# Editing a minibinder against a putative endonuclease

An aspartate stands out on the binding site of this putative endonuclease from Hydrogenispora ethanolica, a negative charge beside a run of hydrophobic strand residues. A 65-residue minibinder covers the site with two helices and a short strand.

Target sequence: MIRQNYRCSFGEIDLIAQEAEIWCFIEVKTRRNHYFGFGYEALNGAKKEHLIQSAYNYLQEHQLIDVPFRFDVVSIDFDSKGDFRIKLIKNAFCL

Starting binder: MTPDEILAKLAEVAKEATSPEEARAVRQVVGAFAARYNPGMKVDYLDTPEVREIAKRVGFELPPQ

Co-folded model of the target and the binder:
């Protein structure tokens, strides 16, 4: 079981998942990210760095050595009528 | 409840979230819901009363841990 309310000195991971053997560190964009336009483009350099550091801390603390991992984004997109959909963007960025 | 109905309720709950704890719980349910459309993805959401309440409110059955 993954530790509840996991926090580290460099940030907090929104969601952790596995697809096959790949660990997926997921950032979920809320409606506040909508003000930057499309949600999947909202990660800035500082937020990316915090997510990367949080992921490494998670891997180290759980002794997941040499395991494959990636960073995904779940975004909320709105159409012109205000209806929305949720979308998973795999490999939203690379190291 | 249909996926479209769950999505509409998720949007409503997300707009109404006021506390950091509730906002985090909403993000957990949103992520788990989105992951359902990706076969083979196994999501580890935080199994807290807040996450369960949000899922119940929107009619989304959380995957087993």
């Amino acid at each position: 079981m993954i530790r509840q309310n996991y926090r580290c000195s460099f940030g907090e991971i929104d969601l952790i998942a596995q697809e096959a053997e790949i660990w997926c560190f997921i950032e979920v964009k809320t409606r506040r990210n909508h003000y930057f336009g499309f949600g999947y483009e909202a990660l800035n350099g500082a937020k990316k760095e915090h997510l990367i550091q949080s992921a490494y801390n998670y891997l180290q603390e759980h002794q997941l050595i040499d395991v494959p991992f990636r960073f995904d984004v779940v975004s909320i997109d709105f159409d012109s009528k205000g209806d929305f959909r949720i979308k998973l963007i795999k490999n939203a960025f690379c190291l | 409840m249909t996926p479209d109905e769950i999505l509409a309720k998720l949007a409503e709950v997300a707009k109404e979230a006021t506390s950091p704890e509730e906002a985090r719980a909403v993000r957990q349910v949103v992520g788990a819901f989105a992951a359902r459309y990706n076969p083979g993805m196994k999501v580890d959401y935080l199994d807290t009363p807040e996450v369960r309440e949000i899922a119940k409110r929107v009619g989304f059955e959380l995957p087993p841990q």

At the start, the binder's helix 1 rests on target Phe84 and Ile86, while Arg27 in helix 2 forms a salt bridge with that aspartate, target Asp14. The short strand pairs with the backbone of target Ile16 and Gln18. Target residues are always marked as such, and all others belong to the binder.

Every structure and effect described here comes from computational prediction, not measurement. Each variant is built on and compared with the working design, the best one so far.

## Ala32Ile

Ala32, in helix 2, only grazes target Leu15. With isoleucine there, predicted binding is improved, and the edit is kept. Ile32 now sits against that leucine, probably filling space that a methyl group leaves open.

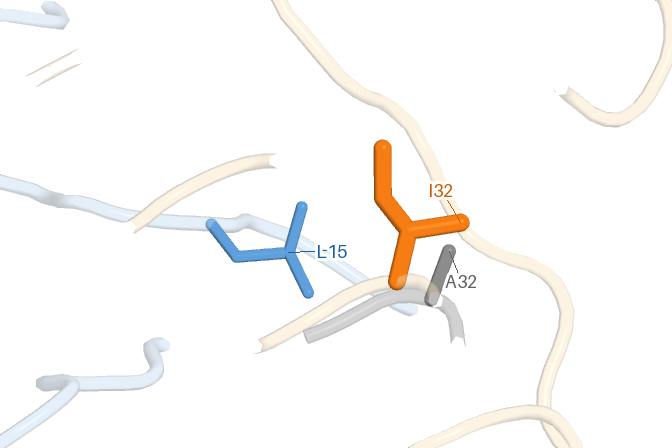
Ala32Ile beside target Leu15, with the old side chain gray, the new one orange and the target blue. Here and below, any dashes link polar atoms that lie close in one sampled model; the text counts only contacts that most of the models share.

## Asn38Thr

Asn38 lies in the loop after helix 2, against target Leu88. Threonine takes computed binding down, so asparagine stays. Thr38 touches the same leucine, which leaves the loss unexplained by contacts, although a β-branched residue may suit this loop poorly.

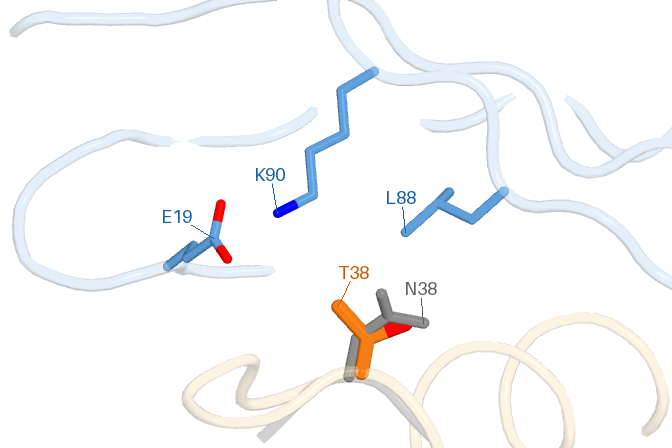
Asn38Thr with target Glu19, Leu88 and Lys90.

## Lys42Arg/Asp44Leu

In the strand, Lys42 and Asp44 make backbone hydrogen bonds to target Gln18 and Ile16, respectively. Computed binding goes up, and both edits join the working design. The pairing survives, and Leu44 adds side-chain contact with target Ile16 and Trp23. Replacing a carboxylate beside these nonpolar residues is a plausible benefit, but neither edit is tested alone.

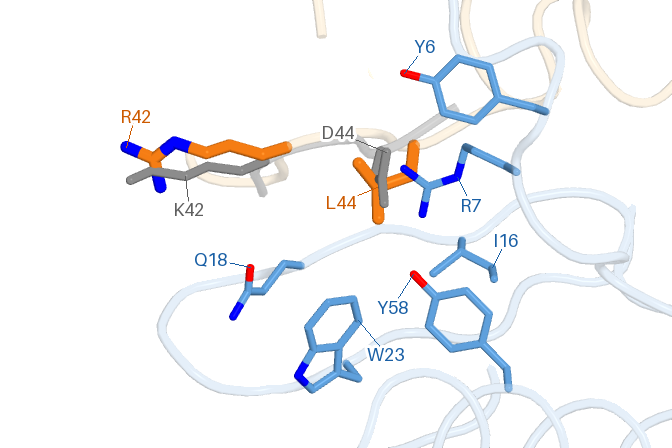
Lys42Arg/Asp44Leu near target Ile16, Gln18 and Trp23.

## Arg24Asp/Val30Ser/Leu46Lys

In helix 2, Arg24 hydrogen-bonds to the backbone of target Gly11 and Ile13, and Val30 touches target Val28 and Ile76. Leu46, just past the strand, lies on target Phe10. Predicted binding is improved, and all three edits carry forward.

Asp24 has no lasting contact, Ser30 meets target Ile76 and Ile86, and Lys46 stays on target Phe10. Elsewhere, Ala14 reaches target Phe84, Lys15 reaches target Phe78, and Arg27 bonds to the backbone of target Val28, while some helix 2 contacts with target Asp14 and Leu15 lapse. The gain may come from the binder settling toward the phenylalanines.

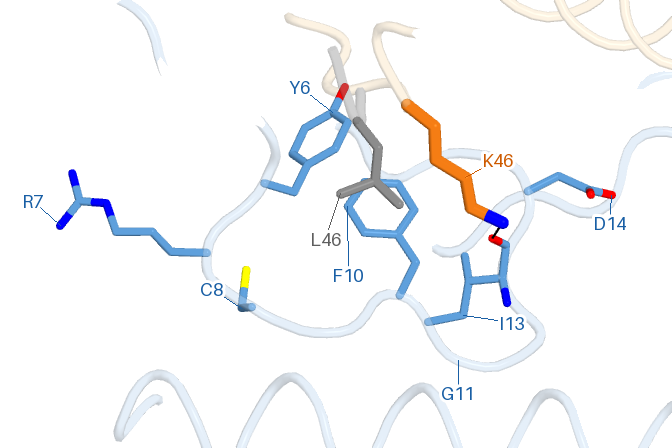
Leu46Lys near target Arg7, Phe10 and Gly11.

## Lys15Arg/Gln28Leu/Gly59Glu

Lys15 in helix 1 touches target Phe78, Gln28 in helix 2 hydrogen-bonds to target Asp14, and loop residue Gly59 has no stable partner. Together the edits raise computed binding and are adopted. Arg15 keeps the ring contact, Leu28 lies against target Asp14, and Glu59 remains free. Ile32 also regains target Leu15, so better packing may outweigh the lost hydrogen bond.

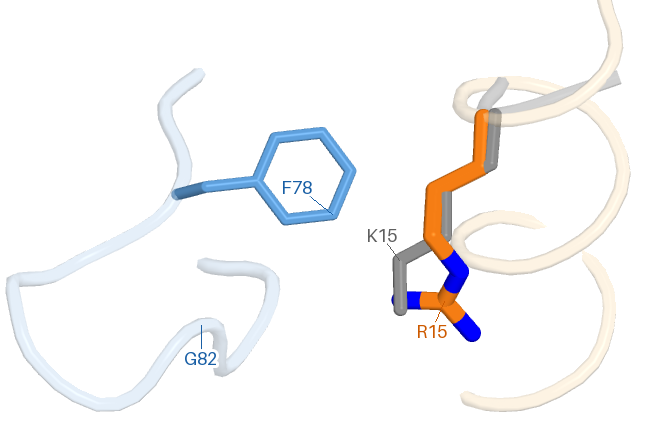
Lys15Arg with target Phe78 and Gly82.

## Leu44Ile

Leu44 holds target Ile16 through both backbone and side chain. Predicted binding is essentially unchanged by isoleucine, and the working design keeps leucine. Ile44 preserves both interactions and adds target Phe10, suggesting that either aliphatic shape serves here.

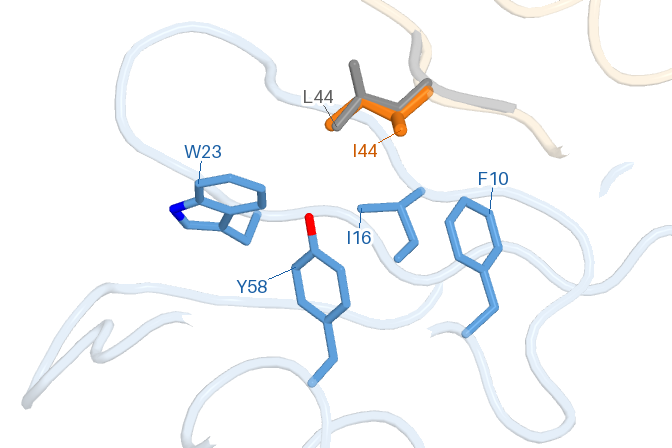
Leu44Ile among target Phe10, Ile16, Trp23 and Tyr58.

## Ala11Thr/Val43Ile

Ala11 in helix 1 faces target Phe84, and Val43 in the strand rests on target Leu15. Computed binding goes down, and the pair is dropped. Thr11 keeps its ring contact, but Ile43 leaves the leucine and only brushes target Ile16 and Ala17. Met41 shifts from target Ala17 to target Cys24, and Ala14 loses target Phe78. Extra bulk at either snug position could be displacing the binder.

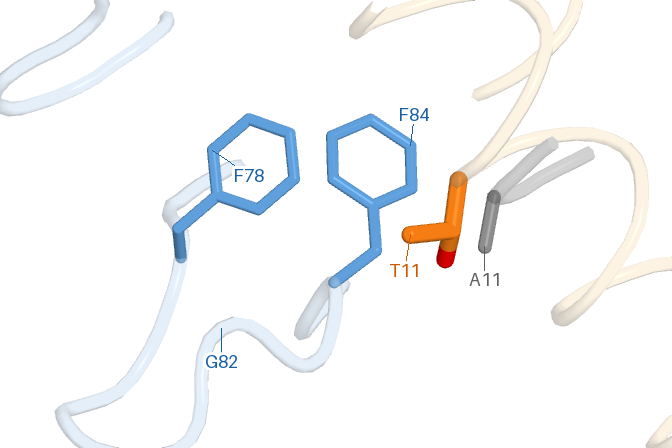
Ala11Thr with target Phe78, Gly82 and Phe84.

## Arg27Trp/Lys46Gln

Arg27 pairs with target Asp14 and bonds to the backbone of target Val28, whereas Lys46 by now has no consistent contact. This variant reduces predicted binding and is set aside. Trp27 spreads over target Thr30, Arg32, Ile76 and Phe84, and Gln46 bonds to the backbone of target Arg7. These additions apparently fail to repay the loss of arginine's polar interactions.

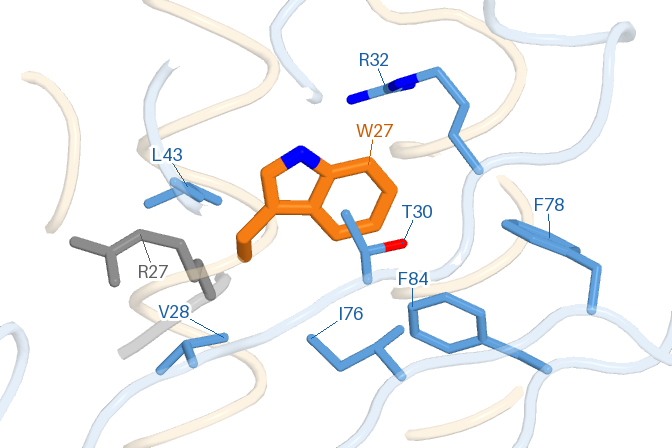
Arg27Trp among target Val28, Thr30, Arg32, Ile76 and Phe84.

## Leu28Lys/Ala34Val/Lys46Tyr

On helix 2, Leu28 touches target Asp14 and Ala34 touches target Val74, while Lys46 in the loop is free. Computed binding falls, so none of the edits is kept. Val34 extends to target Ile86 and Leu88, and Tyr46 finds target Arg3 and Gln4. Lys28, however, comes close to target Arg7, and repulsion between them may contribute to the loss.

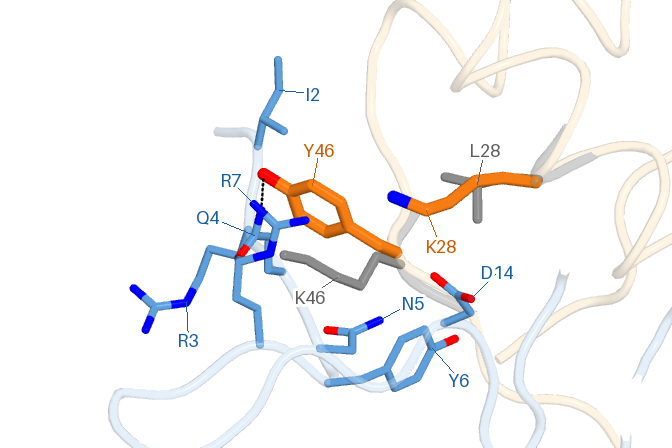
Leu28Lys/Lys46Tyr near target Arg3, Gln4, Arg7 and Asp14.

## Met41Ile/Arg42Glu/Tyr45Phe

Met41, just before the strand, nestles among target Ala17, Glu19 and Leu88. Arg42 has a hydrogen bond to target Gln18 in addition to their backbone pairing, and Tyr45 skims target Leu15. Predicted binding is sharply reduced, and the variant is discarded.

Ile41 retains only target Glu19, Glu42 keeps only the backbone pairing, and Phe45 remains peripheral. Asn38 also loses a hydrogen bond to target Lys90. Shorter reach at position 41 and charge reversal at 42 are both plausible causes.

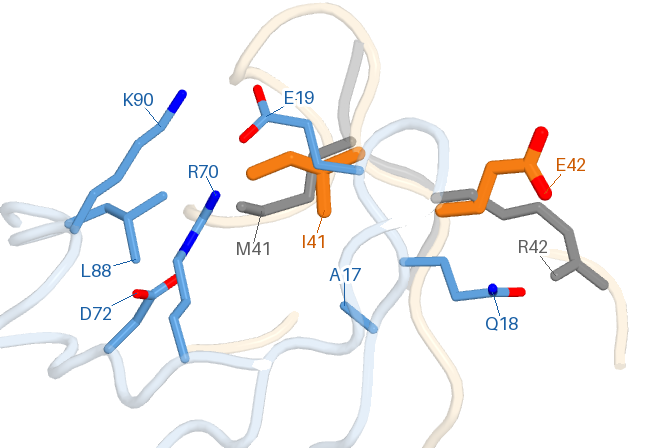
Met41Ile/Arg42Glu with target Ala17, Gln18, Glu19 and Leu88.

## Ile32Leu

Ile32 lies against target Leu15. Its isomer lowers computed binding, so isoleucine remains. Leu32 still meets the same partner, but Ala14 loses target Phe78. Since size and hydrophobicity hardly change, side-chain shape seems to matter, perhaps by setting how the helices sit.

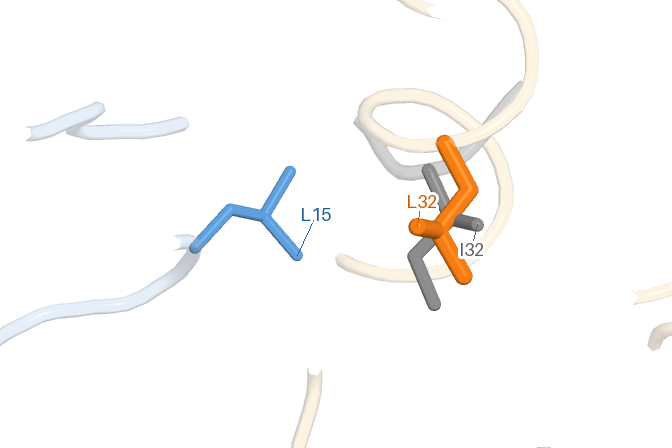
Ile32Leu beside target Leu15.

## Leu10Ile/Val43Ile

Leu10 in helix 1 contacts target Phe84, and Val43 contacts target Leu15. Predicted binding is reduced, and neither edit carries forward. Ile10 stays on the ring, while Ile43 again leaves the leucine, with the same changes at Met41 and Ala14 as in Ala11Thr/Val43Ile. The repetition points toward Val43Ile, though it does not isolate that edit.

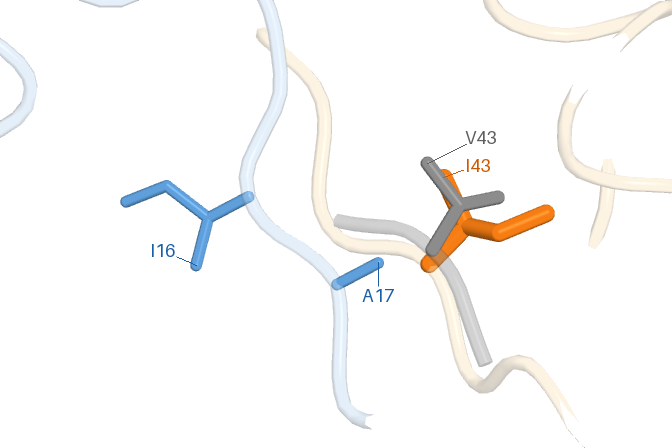
Val43Ile near target Ile16 and Ala17, with the old binder laid onto the new pose.

## Ala11Val/Met41Trp

Ala11 sits on target Phe84, and Met41 spans target Ala17, Glu19 and Leu88. With both enlarged, computed binding goes down, and the working design stands. Each keeps its partners, and Trp41 adds a hydrogen bond to target Glu19. Yet Ala14, Arg15 and Asn38 lose target Phe84, Phe78 and Leu88, respectively, as though the larger side chains prop their neighbors away.

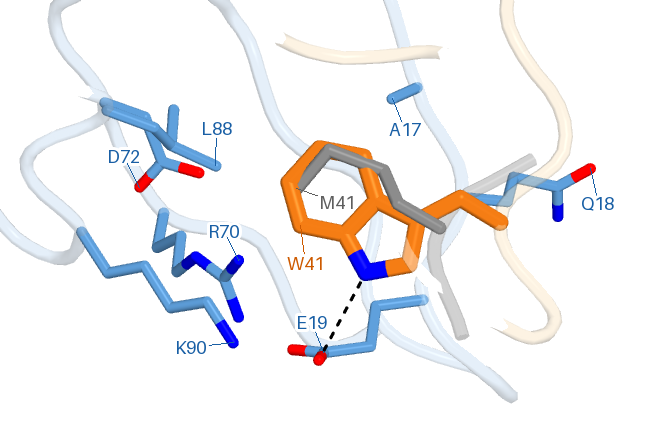
Met41Trp among target Ala17, Glu19 and Leu88.

## Asn38Glu

Asn38 touches target Leu88 and hydrogen-bonds to target Lys90. Glutamate leaves predicted binding about level and is not adopted. Glu38 keeps the leucine contact and forms a salt bridge with the lysine, but it also approaches target Glu19. Attraction and repulsion may roughly cancel.

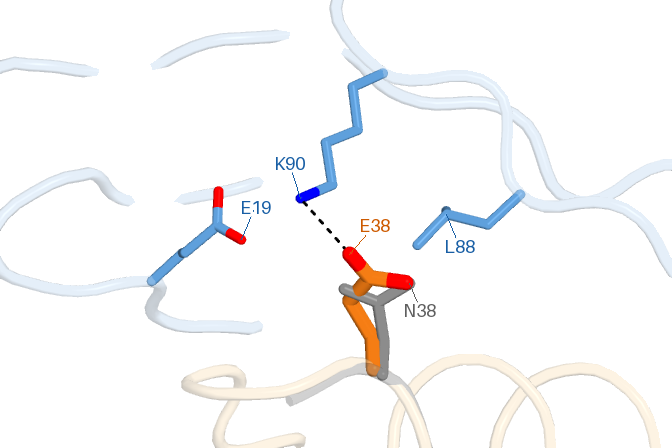
Asn38Glu with target Glu19, Leu88 and Lys90.

## Arg15Gln/Ile32Phe/Leu44Trp

Arg15, Ile32 and Leu44 rest on target Phe78, Leu15 and Ile16, respectively. Computed binding drops, and all three stay as they were. Gln15 trades the ring for a bond to the backbone of target Asp79, Phe32 keeps its partner, and Trp44 extends to target Ala17, Gln18 and Trp23. Meanwhile Phe33, Asn38 and Met41 give up contacts, so accommodating the new rings may disturb the wider fit.

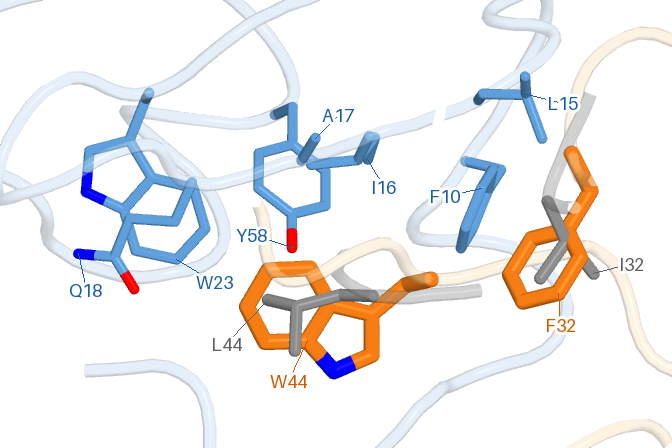
Ile32Phe/Leu44Trp near target Leu15, Ile16, Gln18 and Trp23.

## Arg27Tyr

Arg27, which links target Asp14 and the backbone of target Val28, is here changed alone. Predicted binding is reduced, and arginine is retained. Tyr27 lies on target Thr30 and Ile76 with neither polar link, and Leu7 loses target Phe84. As with tryptophan, aromatic packing appears a poor substitute for a charge matched to the aspartate.

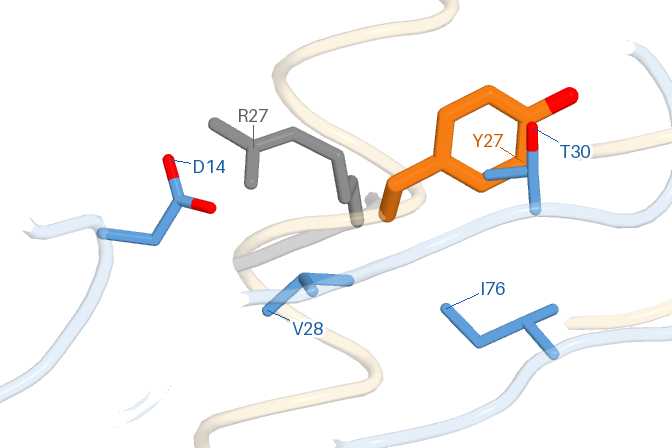
Arg27Tyr with target Asp14, Val28, Thr30 and Ile76.

## Ala14Glu/Ile32Leu/Pro39Asn

Ala14 in helix 1 touches target Phe78 and Phe84, Ile32 meets target Leu15, and loop residue Pro39 grazes target Glu19. Computed binding declines, and the edits are left behind. The new residues keep those partners, but Asn38 loses its bond to target Lys90. Ile32Leu is already unfavorable alone, and a carboxylate against aromatic rings may add to the cost.

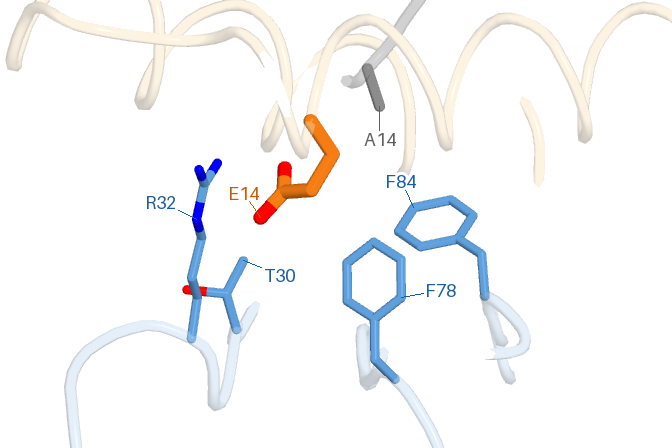
Ala14Glu near target Arg32, Phe78 and Phe84.

## The accumulated edits

The best design overall is the one reached with Lys15Arg/Gln28Leu/Gly59Glu, which also carries Ala32Ile, Lys42Arg/Asp44Leu and Arg24Asp/Val30Ser/Leu46Lys. Its predicted binding is greatly improved over the start, and its interface is modelled with confidence.

Final binder: MTPDEILAKLAEVAREATSPEEADAVRLVSGIFAARYNPGMRVLYKDTPEVREIAKRVEFELPPQ

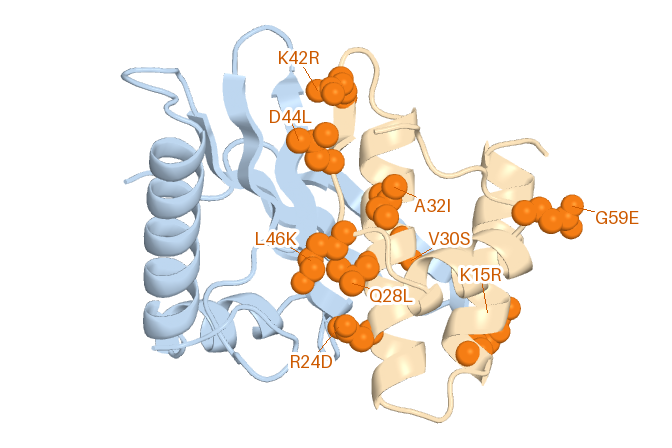
The final complex, with the target pale blue, the binder pale orange and side chains that differ from the start as orange spheres.

## What this target wants from a binder

The predictions favor a polar anchor within closely fitted hydrophobic packing. Arg27 supplies the anchor at target Asp14 and the backbone of target Val28, and isoleucine at position 32 suits target Leu15 better than alanine or leucine. Helix 1 covers target Phe78 and Phe84 with Leu7, Leu10, Arg15 and the small Ala11 and Ala14. Ser30, Phe33 and Ala34 cover target Val74, Ile76 and Ile86.

Along target Ile16 to Gln18, the favored arrangement is a paired strand with arginine at position 42, valine at 43 and leucine or isoleucine at 44, preceded by the flexible Met41. Much of that evidence comes from combined edits. Position 38 accepts asparagine or glutamate near target Lys90 more readily than threonine.

The predictions argue against aromatics at position 27 and, less directly, against extra bulk at 11 or 43, a branched or bulky replacement for Met41, and a positive charge at 28 near target Arg7. Added contacts seldom improve computed binding when they displace the anchor or the packing on the target's phenylalanines.